The binder covered a largely helical surface of an H-NS histone family protein from Thiorhodovibrio. At its center lay a hydrophobic patch, flanked by lysines and arginines and adjoined by loops bearing further basic residues. All structures here were modeled, so every effect on binding is a prediction rather than a measurement.

Target sequence: MEYQELHEQLKVLEEQKAEISRALQAKRNDRKKELVAEFKARIKEEGFDFDEVCGSPGKGRSRQSGARNYPVYVAKDDADCVYVRGPLPGWMKEKMSALGLNPGVKEDRERFKSDYMVVKD

Starting binder: SRAAILLAIVRDTLEPMYEIIEEEEEEEEEGEGEEGEGDEDDDDDRIFRELVDILEDLEDDLEDALANS

Co-folded model of the target and the binder:
Amino acid sequence: MEYQELHEQLKVLEEQKAEISRALQAKRNDRKKELVAEFKARIKEEGFDFDEVCGSPGKGRSRQSGARNYPVYVAKDDADCVYVRGPLPGWMKEKMSALGLNPGVKEDRERFKSDYMVVKD
Amino acid sequence: SRAAILLAIVRDTLEPMYEIIEEEEEEEEEGEGEEGEGDEDDDDDRIFRELVDILEDLEDDLEDALANS
Repeated sequence: MEYQELHEQLKVLEEQKAEISRALQAKRNDRKKELVAEFKARIKEEGFDFDEVCGSPGKGRSRQSGARNYPVYVAKDDADCVYVRGPLPGWMKEKMSALGLNPGVKEDRERFKSDYMVVKD
Repeated sequence: SRAAILLAIVRDTLEPMYEIIEEEEEEEEEGEGEEGEGDEDDDDDRIFRELVDILEDLEDDLEDALANS
């Protein structure tokens, strides 16, 4: 394959990657809207009122950050790897995958927290 | 109970919401940049993230209420 053909092929692939990245971003935004709408529909079906359940932001009312004492998990092999709750950080997914644990499976996440992390007091 | 029903819906909604956030963080770590977006896309992301925060607080409150019942 000639040098010019390889260069042009790379250029086409770069353009395709950019197009796919934009399409992926658009689909994630659509999914965000869908999840918000699904939540509203599900609670309405069960007889809840969204504004009553989720509250209204109060003007002039400072809402203190919830100071709940959640367990803070620290990786046994790296004190800089801290997890409390929420979305899984990349380091946690990497460590779980290296151990053959599936980050998408709840039981595997709980096993990882139990076996490879400690709760910081 | 109504609290248990609502808690289940909150949990079922948060899980896929976290998956989206995780995907976004993975792409940022790999250096796949986010380009500029329109105002509609900014509003959608803002509403989504506000709901995540609300649902996290609601999950905690419902768990406390059910634990104290």

The 69-residue binder had two helices joined by an acidic loop. Both presented hydrophobic side chains to the patch around target L35, V36 and F39. Each round was made on the best design so far, called the template.

## Round 1: E19Q+E24D

Following E19Q+E24D, predicted binding was essentially unaltered. Binder position 19 made no steady contact in either form. Binder E24 had packed against target R28 and formed a salt bridge with K32, whereas the shorter D24 bridged to both. Either acid seemed to suit this basic spot, and the template stayed.

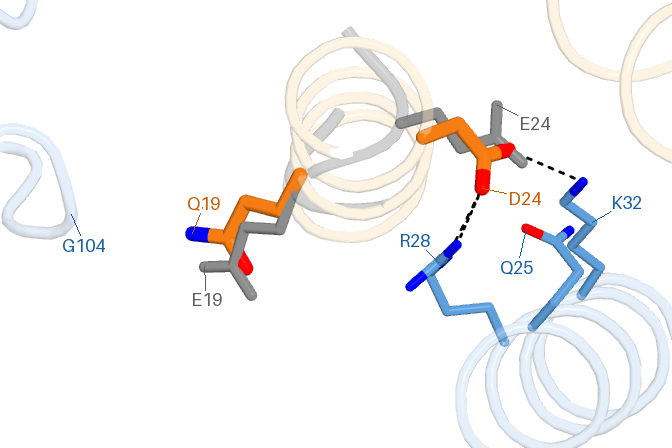
Binder mutations E19Q+E24D near target Q25, R28 and K32, with old side chains gray, new ones orange and target residues blue. Throughout, dashed lines are the polar contacts of just the one model drawn; a bond that most other predictions lack is treated as absent in the text.

## Round 2: L6R+E22Q

The computed outcome for L6R+E22Q was a large loss against the template. Binder L6 had rested on target F48 and V53, but arginine reached only F48. Binder E22 had packed against target P87, L88 and K93, hydrogen-bonded to the L88 backbone and formed a salt bridge with K93. Glutamine kept only the L88 packing. Adding charge at a hydrophobic site and removing it beside a lysine could each have hurt.

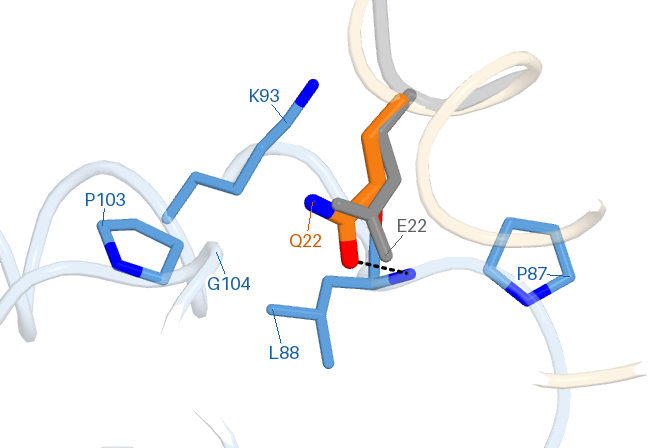
Binder mutation E22Q beside target P87, L88 and K93.

## Round 3: E27K+L51Q

Modeling E27K+L51Q suggested little change in binding, so neither was kept. Binder position 27 gave up its salt bridge with target R28. Binder L51 had touched target V36, F39 and F50, while glutamine met only V36. New contacts from the first helix, including binder V10 on target F39, may have compensated.

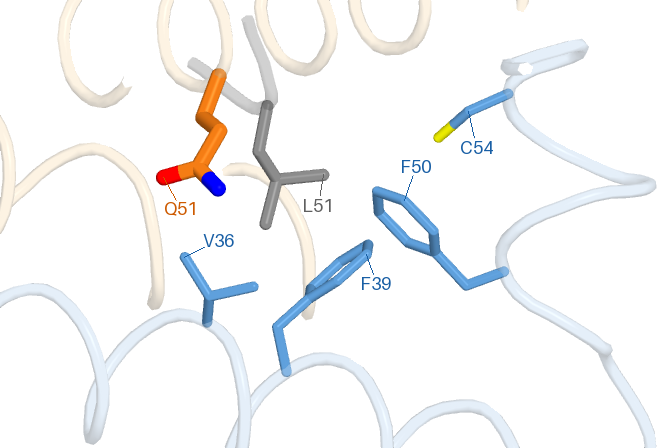
Binder mutation L51Q among target V36, F39 and F50.

## Round 4: Y18F+E34M

After Y18F+E34M, expected binding stayed about level, and the template stood. Both rings at binder position 18 lay against target G86 and P87, suggesting the hydroxyl was dispensable. In the binder loop, E34 had grazed target Q25, and methionine found no steady partner. The pose also shifted, which blurred the comparison.

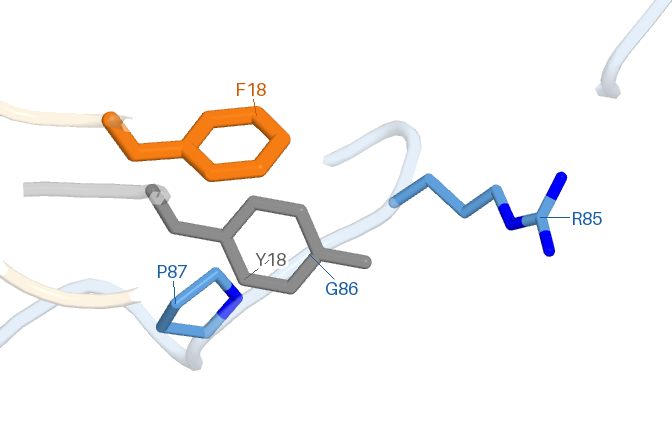
Binder mutation Y18F next to target G86 and P87.

## Round 5: E56M

Relative to the template, E56M was a predicted gain. Binder E56 had packed against target R85, and methionine extended that contact to G86. A flexible, nonpolar chain may fit better along the arginine's aliphatic stem and the exposed glycine backbone. Binder D57 also switched its salt bridge from target R63 to R85. E56M was carried forward in the new template.

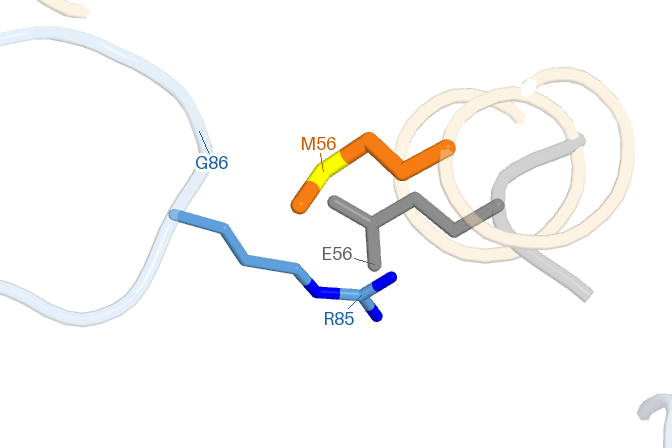
Binder mutation E56M beside target R85 and G86.

## Round 6: I20K+D44E

Calculations on I20K+D44E pointed to poorer binding. Binder I20 had packed against target R31 and K32. Lysine retained those contacts and reached R28, but brought a positive charge close to that arginine. Binder position 44 still touched target K33 but lost its salt bridge there. Either electrostatic change could account for the decline.

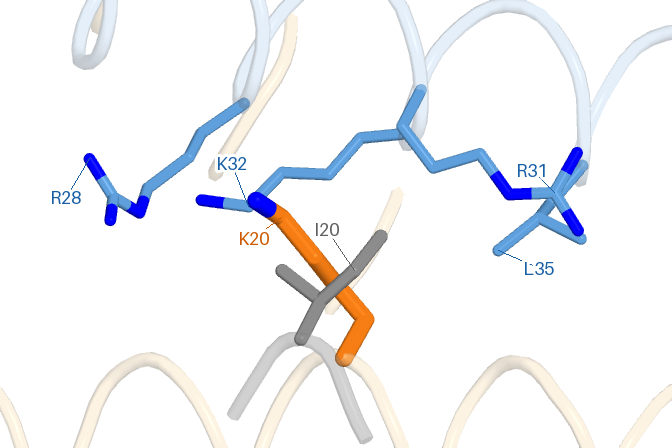
Binder mutation I20K among target R28, R31 and K32.

## Round 7: I20V

Following I20V, modeled binding was about the same, and the template kept isoleucine. The smaller valine held on to target K32 but no longer reached R31. That contact apparently mattered little, at least while the side chain remained uncharged.

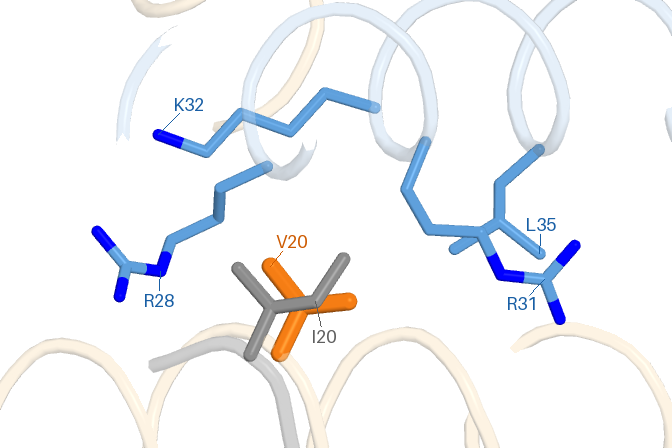
Binder mutation I20V near target R31 and K32.

## Round 8: E22L+M56E

The predicted result for E22L+M56E was a loss against the template. Leucine at binder position 22 only packed against target K93, lacking the salt bridge and the hydrogen bond to L88. The restored binder E56 scarcely reached target R85. Because this undid the gain from round 5, the cost of E22L itself remained uncertain.

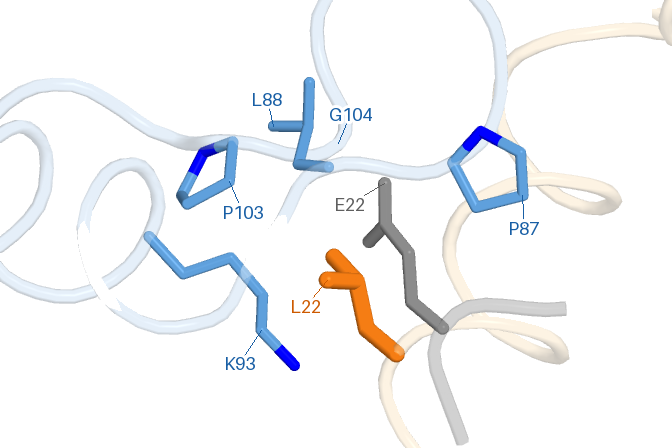
Binder mutation E22L beside target P87, L88 and K93.

## Round 9: I54K

Modeling I54K indicated roughly unchanged binding, and it was not adopted. Binder I54 had touched target C54 and P57, while lysine kept only C54. Its long aliphatic stem could plausibly supply that packing while leaving the charge in solvent.

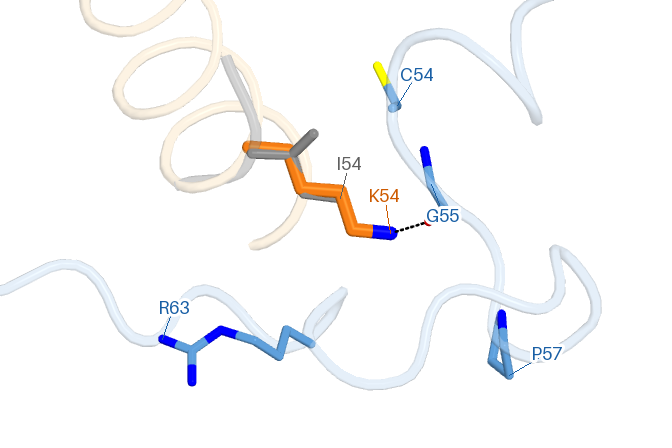
Binder mutation I54K near target C54 and P57.

## Round 10: M17F

With M17F, predicted binding was reduced. Both side chains packed against target L35, so the local contacts did not explain the result. Elsewhere, binder V10 left target F39 and binder D60 lost its salt bridge with target R85. The rigid ring may have fitted less readily than methionine.

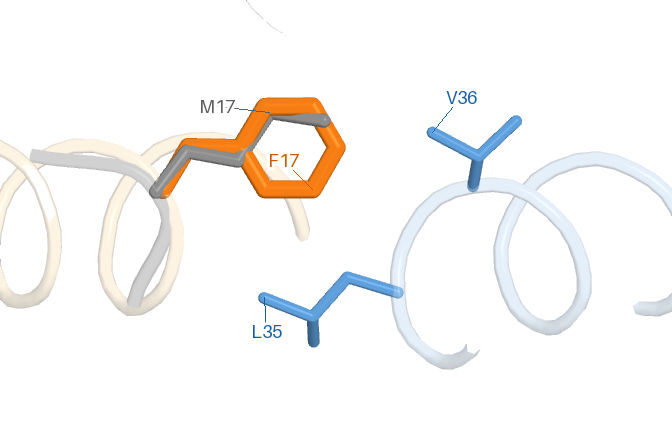
Binder mutation M17F beside target L35 and V36.

## Round 11: L6H+E23R

Compared with the template, L6H+E23R came out as a computed loss. Histidine preserved binder L6's contacts with target F48 and V53, but it is more polar, and nearby binder I9 slipped off target I43. Binder E23 had brushed target R28, whereas arginine made no steady contact and added positive charge near a basic region. The two effects could not be separated.

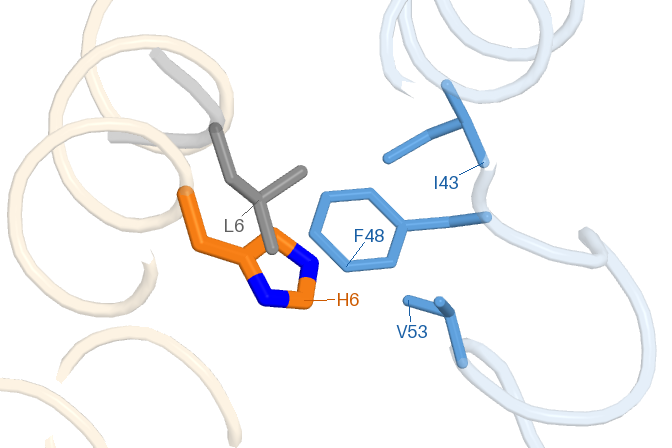
Binder mutation L6H among target I43, F48 and V53.

## Round 12: L55N

Calculations on L55N suggested weaker binding. Asparagine still touched target F39, as binder L55 had. The likely penalty was a polar amide against an aromatic ring, with no evident hydrogen-bond partner. Asparagine is also less favorable than leucine within a helix.

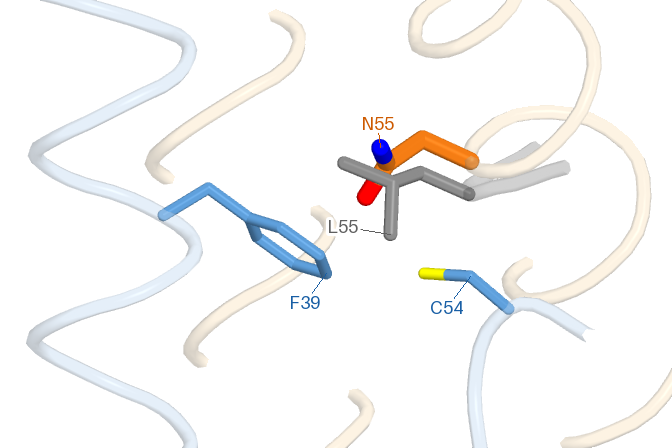
Binder mutation L55N near target F39 and C54.

## Round 13: T13L+M56Y

After T13L+M56Y, expected binding fell. Binder T13 had touched only target F39, while leucine also reached L35, E38 and R42. Tyrosine at binder position 56 kept methionine's partners, target R85 and G86. However, binder E22 lost its packing on target P87 and its hydrogen bond to L88. Extra bulk at either site may have disturbed the fit.

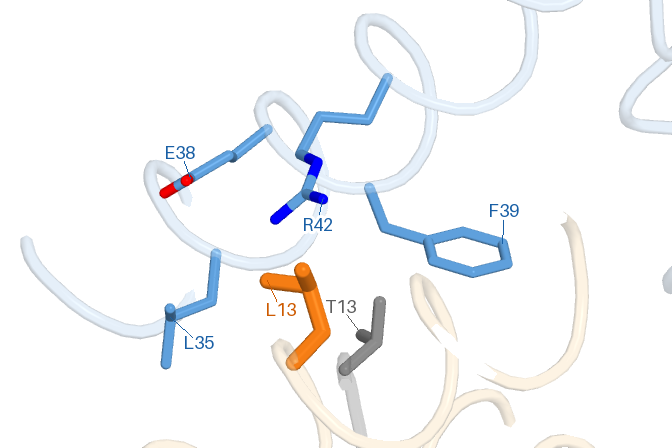
Binder mutation T13L among target L35, E38, F39 and R42.

## Round 14: E22K+D60N

Against the template, E22K+D60N was a predicted loss. Lysine at binder position 22 made no steady contact, consistent with repulsion from target K93. Binder D60 had packed against and hydrogen-bonded to target R68 and Y70, and formed a salt bridge with R85. Asparagine only skimmed Y70 and R85. Two sites loosened together, so neither mutation could be singled out.

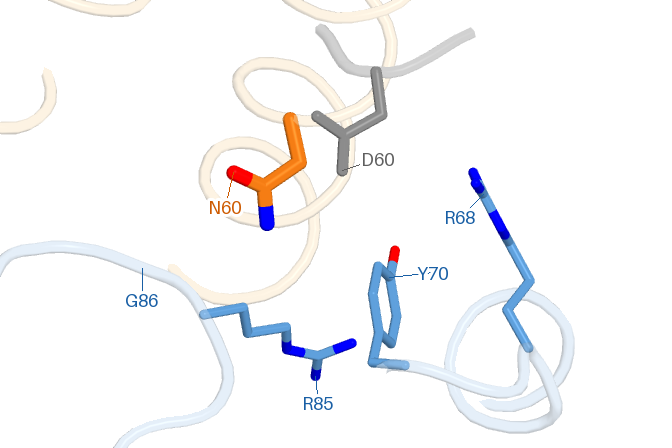
Binder mutation D60N near target R68, Y70 and R85.

## Round 15: D12E

Modeling D12E suggested much the same binding, leaving the template in place. Both acids formed a salt bridge with target R42, whose flexible side chain could presumably accommodate either length.

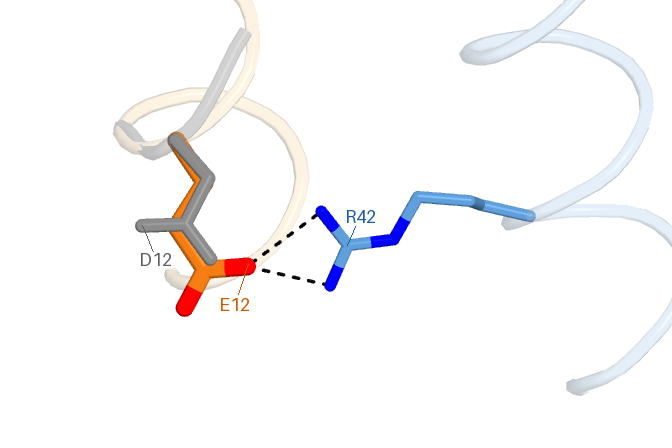
Binder mutation D12E beside target R42.

## Round 16: E24D+D60P

Following E24D+D60P, predicted binding was enhanced, and both mutations were kept. Binder D24 again bridged to target R28 and K32, while binder E23 gained packing on R28 and binder E27 a hydrogen bond to target Q25. Proline at binder position 60 gave up aspartate's hydrogen bonds and salt bridge, but its nonpolar ring still packed against target R68 and Y70. Binder E63 and D64 paired with R68. The level result in round 1 hinted that D60P contributed, although neither mutation was tested alone.

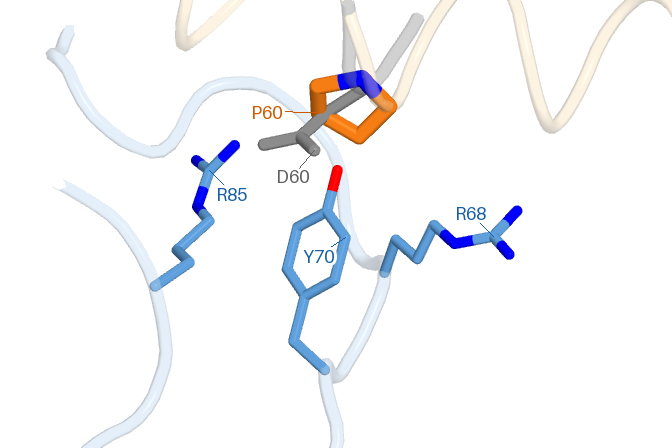
Binder mutation D60P near target R68, Y70 and R85, with the old binder laid onto the new pose.

## The best design

The best design carried E24D+E56M+D60P. It was predicted to bind far better than the starting binder, and its interface was modeled with confidence.

Final binder: SRAAILLAIVRDTLEPMYEIIEEDEEEEEEGEGEEGEGDEDDDDDRIFRELVDILMDLEPDLEDALANS

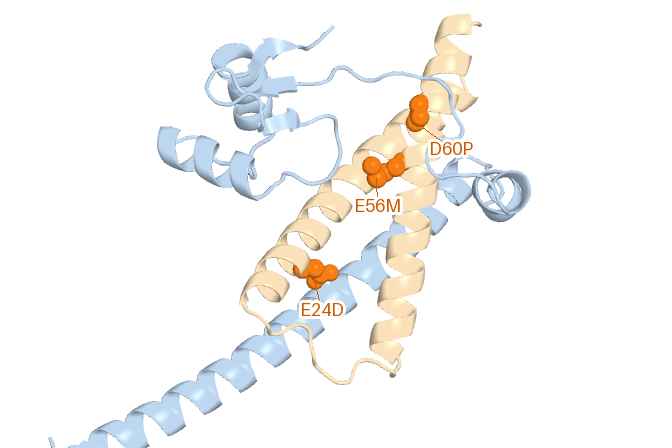
The whole final complex, with the target pale blue, the binder pale orange and side chains that differ from the start as orange spheres.

## What the target wants

The predictions favored a nonpolar center. Binder L6 covered target F48 and V53, binder M17 met target L35, and binder I9, T13, L51 and L55 gathered around target F39. Single mutations supported methionine over phenylalanine at binder position 17, and leucine over asparagine at 55. Designs with arginine or histidine at 6 also fared worse, though each carried a second mutation. Binder positions 18, 20, 51 and 54 tolerated the right substitutes: phenylalanine, valine, glutamine and lysine, respectively.

Around that center, the models favored acids facing basic residues: binder position 12 at target R42, 24 at R28 and K32, and 22 at K93. Either acid served at 12 and 24. Every design replacing E22 fared worse, always alongside another mutation. At the target's loops, packing was favored, with binder M56 on target R85 and, less certainly, binder P60 on target R68 and Y70.

The predictions argued against positive charge facing target R28 or K93, an amide at binder position 55, and added bulk chosen merely because it touches more of the target.